# Designing a minibinder for a YqaJ viral recombinase domain-containing protein

The target is a YqaJ viral recombinase domain-containing protein from Euteleosteomorpha, possibly a single domain of it.

Target sequence: MKNVNYSRCGLVIHPDVPWLGASPDGLIYDPMECPPFGLVEIKCPNVKNDVDCKYLQMQHGTATLQRRHAYYWQVQGQLLITGLQWCDFVVCAQEDVLVQRLHLDPEVTGVIREKADYYYYYVNIYMQNYLSLKPQH

Starting binder: MPPPPLSEETREEILEELVELFREVEEEEGIPLNPGDPALSSESRMAILAVVLMIFDEYKDSGVSPEDMIEIMFEALEEIQ

Co-folded model of the target and the binder:
């Protein structure tokens, strides 16, 4: 574990920006980074070890967050909205802890910037009304 | 300016991918993505959004329009319920 300062983030959530509805778990300081502030996101799956966690894949004996997973895209969205450049993704299994530093991914954040508001509008429509509008079978 | 039509083969591939990914997310979050209560879980909405954006990016050069993705997303969410 690096020698860093951690504090909880008290951000006010703006209802019109979808990525702010999933606030990061905190802000972390690492003087070796530029900029030195980053996000922290903590997941506590009910598994014994990080290798048992389905959204982590093994690479050279180390479990890492799959780029093809919703959590990766959620982290990138929070980086885009906050303007920060990195996030410590923490997985607290029952018997071990993984920390993986994720950096801003310009390809992913480019897609989010372009399309997220459009798709989020329809996700909300589905959630609010789909069952009442569902075709008769 | 209309994009070329999306092939039925590619449409089915996107549908299958969305269904599989949505089921994985339900298992991981321990909650249904299609709960029937619109007041539920911004986390579920964010997860759906993340999956849809990821798949759109993966297939953007295959002729899929945003409207196509909406239709396929609705179909995939219906299928996992």
């Amino acid at each position: 574990m690096k020698n860093v300062n951690y504090s909880r983030c008290g951000l006010v959530i703006h209802p019109d920006v979808p990525w702010l509805g999933a606030s990061p778990d905190g802000l972390i300081y690492d003087p070796m980074e530029c900029p030195p502030f980053g996000l922290v996101e903590i997941k506590c799956p009910n598994v014994k070890n990080d290798v048992d966690c389905k959204y982590l894949q093994m690479q050279h004996g180390t479990a890492t967050l799959q780029r093809r997973h919703a959590y990766y895209w959620q982290v990138q969205g929070q980086l885009l909205i906050t303007g920060l450049q990195w996030c410590d993704f923490v997985v607290c299994a029952q018997e071990d802890v993984l920390v993986q530093r994720l950096h801003l991914d310009p390809e992913v954040t480019g897609v989010i910037r372009e399309k997220a508001d459009y798709y989020y509008y329809y996700v909300n429509i589905y959630m609010q009304n789909y069952l009442s509008l569902k075709p008769q079978h | 300016m209309p994009p070329p039509p999306l092939s039925e083969e590619t449409r089915e591939e996107i549908l299958e991918e969305l269904v599989e990914l949505f089921r994985e997310v339900e298992e991981e979050e321990g909650i249904p993505l299609n709960p029937g209560d619109p007041a539920l879980s911004s986390e579920s909405r964010m997860a759906i959004l993340a999956v849809v954006l990821m798949i759109f990016d993966e297939y953007k050069d295959s002729g899929v329009s945003p409207e196509d993705m909406i239709e396929i997303m609705f179909e995939a969410l219906e299928e996992i319920q």

Every structure and outcome here comes from computational prediction, and none has been measured at the bench.

## E58A, F74H and L77F

Our first candidate combines E58A, F74H and L77F, and predicted affinity falls sharply. On binder helix 2, A58 gives up a salt bridge to target R68. On helix 3, H74 no longer packs against target Y122 and Y126, while F77 loses the leucine's hold on Y126. The binder also shifts, so we cannot single out one cause.

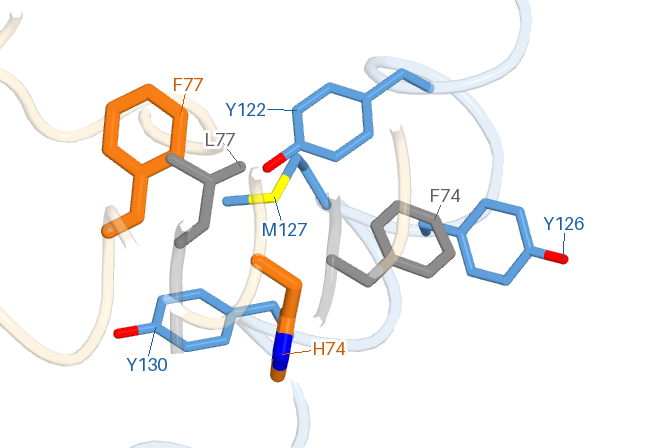
F74H and L77F near target Y122, Y126, M127 and Y130, with old side chains gray, new ones orange and target residues blue. Each close-up shows one of several predicted models, with close polar atoms joined by dashes; some don't hold up in repeat predictions, and the text doesn't count them.

## A47Q, M54T and L77I

With A47Q, M54T and L77I together, predicted affinity falls. Binder Q47 only grazes target Q74. The shorter T54 keeps target R68 and H69 but exchanges W73 for A70, and I77 meets target M127 instead of Y126 as the pose moves. Losing those aromatic partners may be the cost, though no substitution is tested alone.

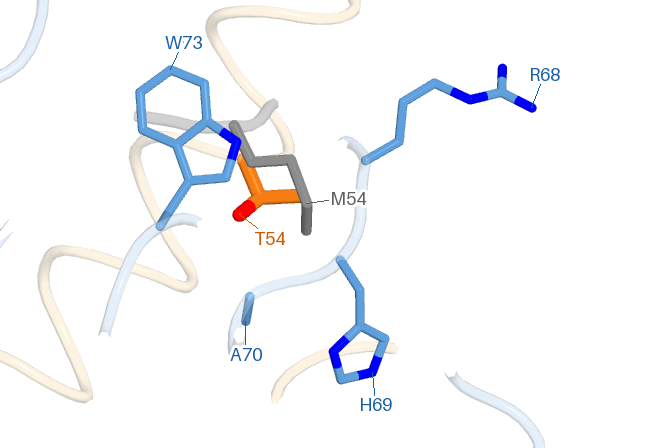
M54T with target R68, H69, A70 and W73, the old binder laid onto the new pose.

## L53M

L53M alone brings a steep fall in predicted affinity. The leucine, on binder helix 2, nestles among target W73, I112, K115, A116 and Y119. Methionine keeps most of these, dropping K115 and adding W19, so the contacts hardly explain the size of the effect. Perhaps this pocket suits a compact, branched side chain better than a flexible one.

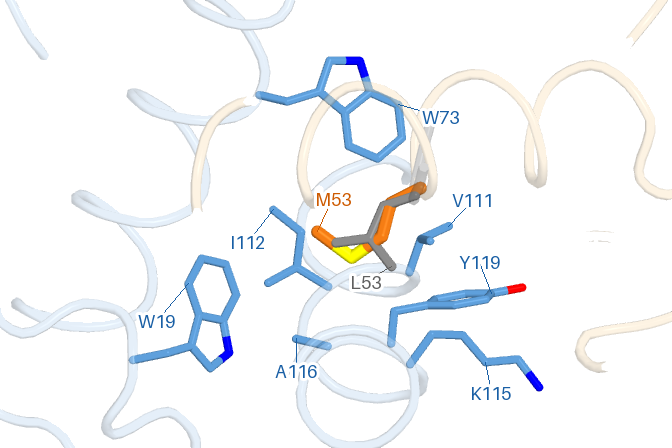
L53M among target W19, W73, I112, K115, A116 and Y119.

## S42P

Predicted affinity also falls a long way with S42P. On binder helix 2, proline packs against target G21, which serine only brushes. But binder R45 loses its contact with target V123 and its hydrogen bond to N124, and binder E17 loses its salt bridge to target R68. Proline's rigid backbone may unsettle how the helix sits.

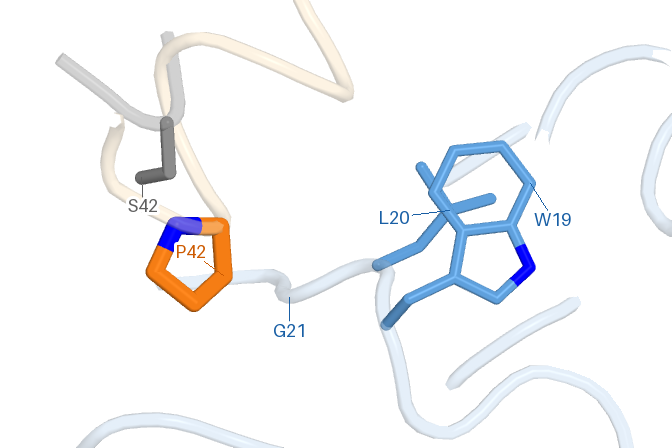
S42P beside target W19, L20 and G21.

## M46G, E67R and L77N

Next come M46G, E67R and L77N, and the fall in predicted affinity is large. Binder G46 has no side chain to rest on target W19, and polar N77 lets go of target Y126. Binder R67 does reach target Y122, in a shifted pose. Lost hydrophobic packing is a plausible cause, as is glycine's tendency to loosen a helix.

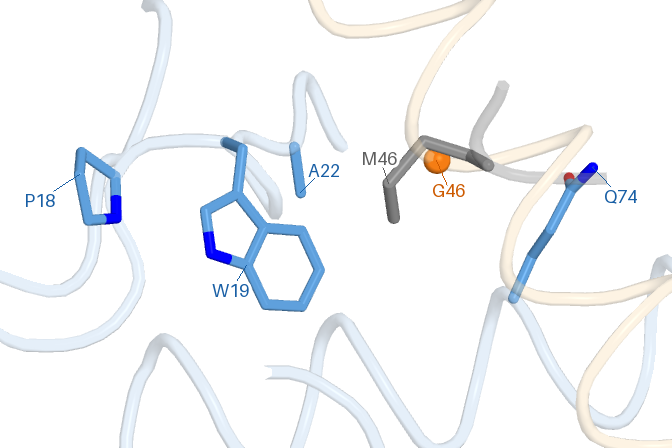
M46G with target P18, W19, A22 and Q74.

## E27A

For E27A, predicted affinity falls. The glutamate on binder helix 1 forms a salt bridge with target K54, whereas alanine makes no lasting contact. Nothing else changes at the interface, which suggests that the charge pair helps the starting design.

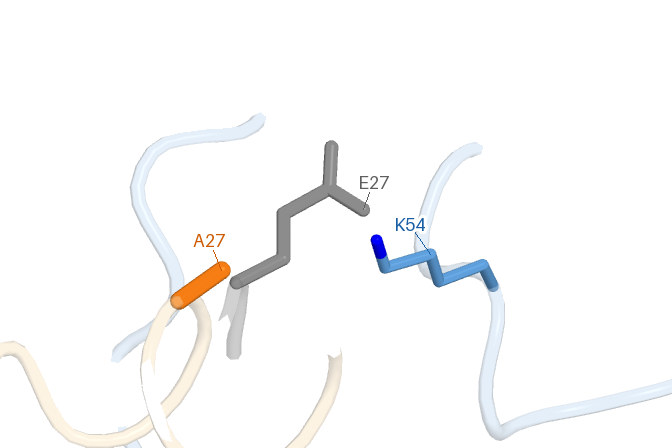
E27A opposite target K54.

## P66D

P66D raises predicted affinity, and this candidate becomes the incumbent, the design we now build on. Proline, on binder helix 3, packs only against target Y118. Aspartate keeps that contact, reaches K115 with a salt bridge and accepts a hydrogen bond from Y119. A carboxylate seems well matched to this lysine and tyrosine hydroxyl, and the gain comes even though binder E27 loses its bridge to target K54.

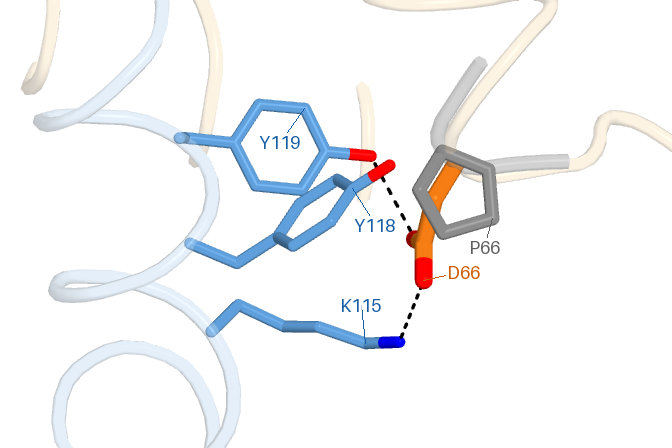
P66D with target K115, Y118 and Y119.

## E17M, E29K and D66L

Adding E17M, E29K and D66L to that incumbent makes predicted affinity fall heavily. On binder helix 1, M17 forfeits the salt bridge to target R68, and K29 the hydrogen bond and packing with target Y71. Binder L66 still touches target K115, Y118 and Y119, but without polar bonds. The pose shifts, and any of these lost carboxylates could contribute.

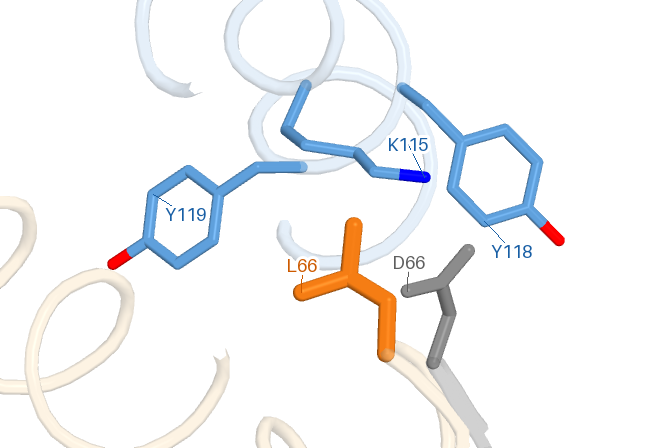
D66L with target K115, Y118 and Y119, the old binder laid onto the new pose.

## R45F

R45F leaves predicted affinity about level, so the incumbent stays. Arginine, on binder helix 2, lies along target Y120, V123 and M127 and hydrogen-bonds to N124. In a shifted pose, phenylalanine keeps Y120 and V123 and picks up W19, L20 and Y119. The new hydrophobic packing may offset what is lost.

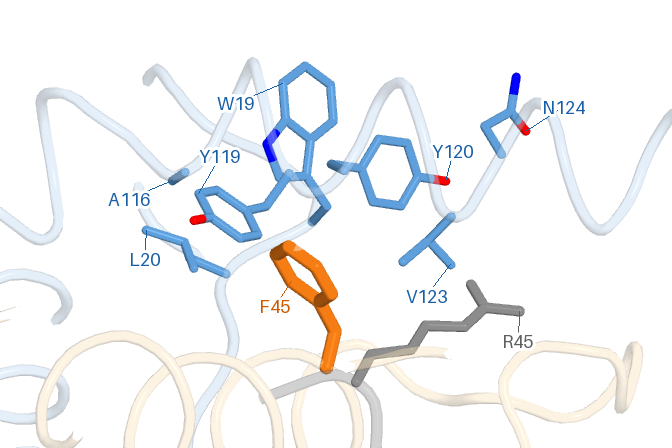
R45F among target W19, L20, Y119, Y120, V123 and N124.

## A47E

With A47E, predicted affinity falls sharply. Yet the glutamate on binder helix 2 gains a hydrogen bond to target Q74, which alanine scarcely reaches. Elsewhere, binder E28 loses its hydrogen bond to target H69, and binder R45 its packing on target V123. One reading is that a single hydrogen bond cannot repay the cost of drawing a charge out of water.

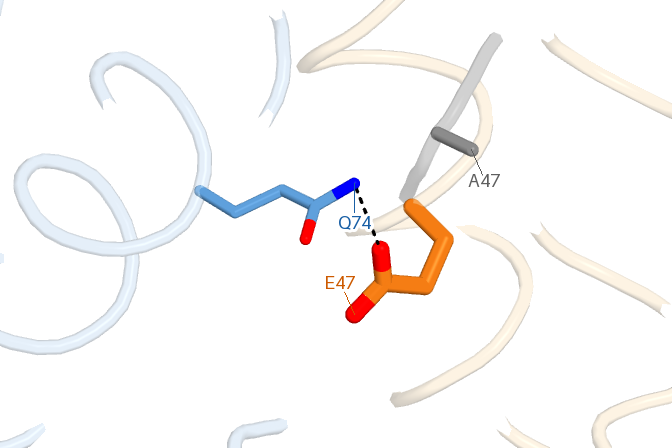
A47E next to target Q74.

## L21D, M46W and E67L

Together, L21D, M46W and E67L make little difference to predicted affinity and are not kept. Binder D21, on helix 1, gains a salt bridge to target R68. Binder W46 stays on target W19, trading G21 and A22 for L20, Q74 and G77, while L67 remains marginal at target Y118. Each may be neutral, or their effects may cancel.

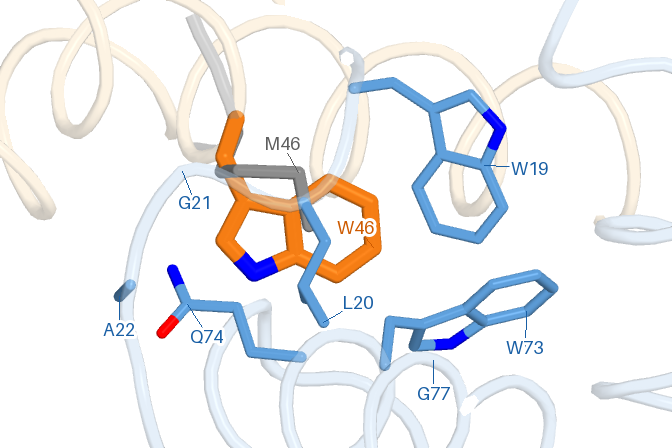
M46W among target W19, L20, G21, A22, Q74 and G77.

## E28K

Reversing a charge with E28K makes predicted affinity fall. The glutamate on binder helix 1 packs against target Y55 and hydrogen-bonds to H69. Lysine does neither, and puts its positive charge near target K54. Repulsion probably adds to the loss.

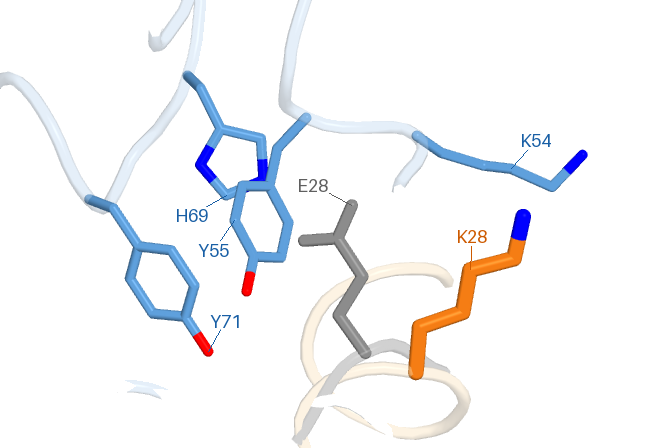
E28K near target K54, Y55, H69 and Y71.

## E29A

Next door, E29A leaves predicted affinity essentially unchanged, and the incumbent stands. The binder's glutamate packs on target Y71 and hydrogen-bonds to it, while alanine hardly touches the ring. That contact appears dispensable, although it looks much like its neighbour's.

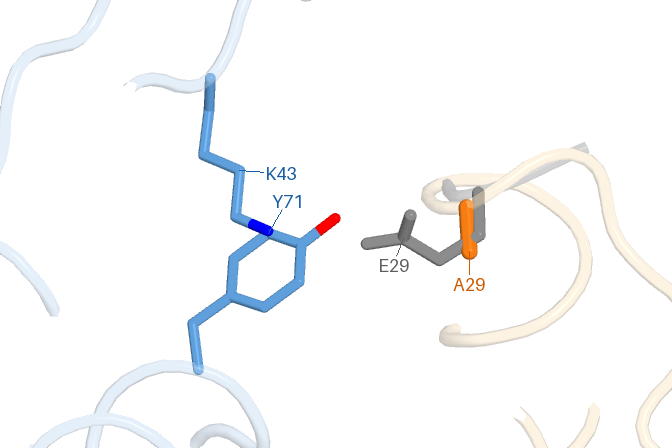
E29A with target K43 and Y71.

## D66L

Taken alone, D66L produces a large fall in predicted affinity. Binder L66 still packs against target Y118 and Y119, but the salt bridge to K115 and the hydrogen bond to Y119 disappear, and the pose shifts. Since aspartate outperforms both proline and leucine, its polar bonds are the likely advantage. This substitution could also account for the earlier fall alongside E17M and E29K.

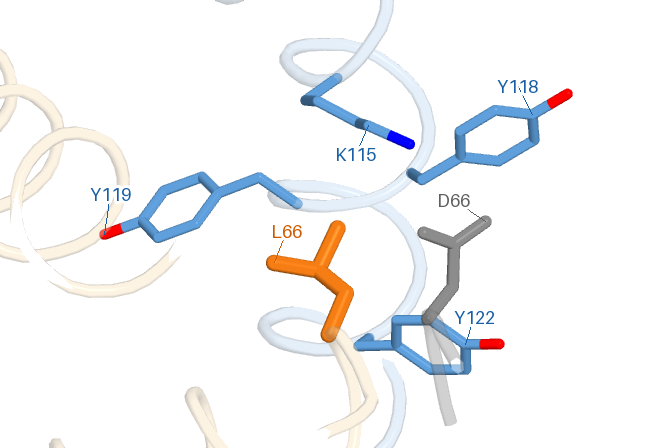
D66L with target K115, Y118, Y119 and Y122.

## A47F, F56W and D57N

Predicted affinity rises with A47F, F56W and D57N, all on binder helix 2, and we have a new incumbent. Binder F47 spreads over target A70, Y71 and Q74, where alanine offers almost nothing. Binder W56 keeps target K115 and adds V111. Binder N57 stays against target W73 and V111, swapping a salt bridge with R67 for a hydrogen bond to E107. Broader aromatic packing and a neutral amide beside an acid both make chemical sense, but we cannot divide the credit.

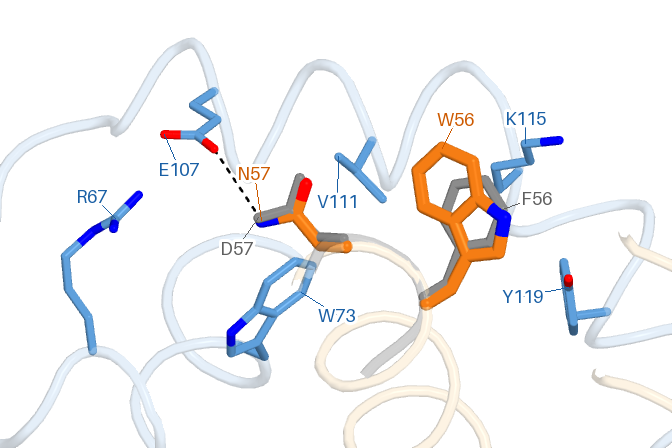
D57N and F56W with target R67, W73, E107, V111, K115 and Y119.

## R45Y

On this incumbent, R45Y holds predicted affinity roughly steady and is not adopted. Binder Y45 keeps the packing on target Y120, V123 and M127 but loses N124, hydrogen bond included. As with phenylalanine, we can infer that covering this surface matters more than arginine's charge.

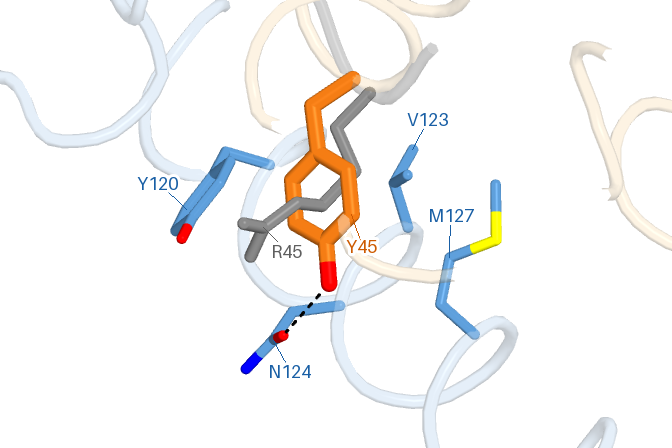
R45Y with target Y120, V123, N124 and M127.

## What this target wants from a binder

The best design carries P66D, A47F, F56W and D57N. Its predicted affinity is far above that of the starting binder, and its interface is modelled with confidence.

Final binder: MPPPPLSEETREEILEELVELFREVEEEEGIPLNPGDPALSSESRMFILAVVLMIWNEYKDSGVSDEDMIEIMFEALEEIQ

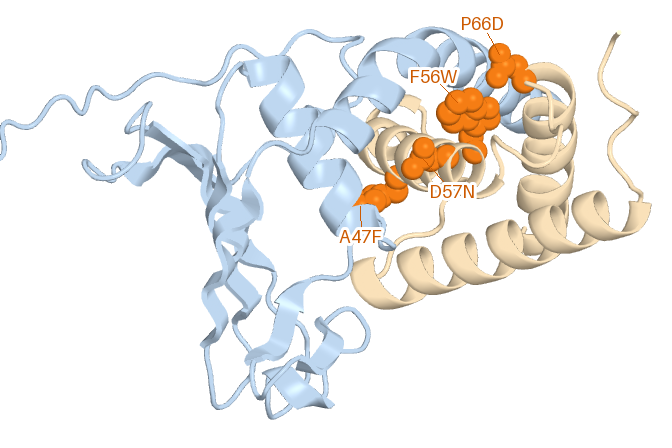
The whole final complex, target pale blue and binder pale orange, with side chains that differ from the start as orange spheres.

The predictions favor a hydrophobic core on binder helix 2, where M46, L49, L53 and M54 cover the target surface around W19, W73 and Y119. Position 53 is particular, preferring leucine to methionine, whereas position 45 accepts arginine, phenylalanine or tyrosine. Aromatic rings at 47 and 56 with asparagine at 57 are favored as a set. On helix 3, binder I70, M73, F74 and L77 line target Y118, Y122, V123 and Y126. Replacing F74 or L77 accompanies falls in predicted affinity, though always with other substitutions.

Around that core, the predictions favor acids near the target's lysines. The clearest case is binder D66, paired with target K115 and Y119, followed by binder E27 and E28 near target K54 and H69. Binder E17 and E58 pair with target R68 but are never tested singly, and E29 can give way to alanine.

They argue against leucine at binder position 66, lysine at 28, proline at 42 and glutamate at 47. Those last two each add a contact while predicted affinity falls, so judge a substitution by what happens across the whole interface.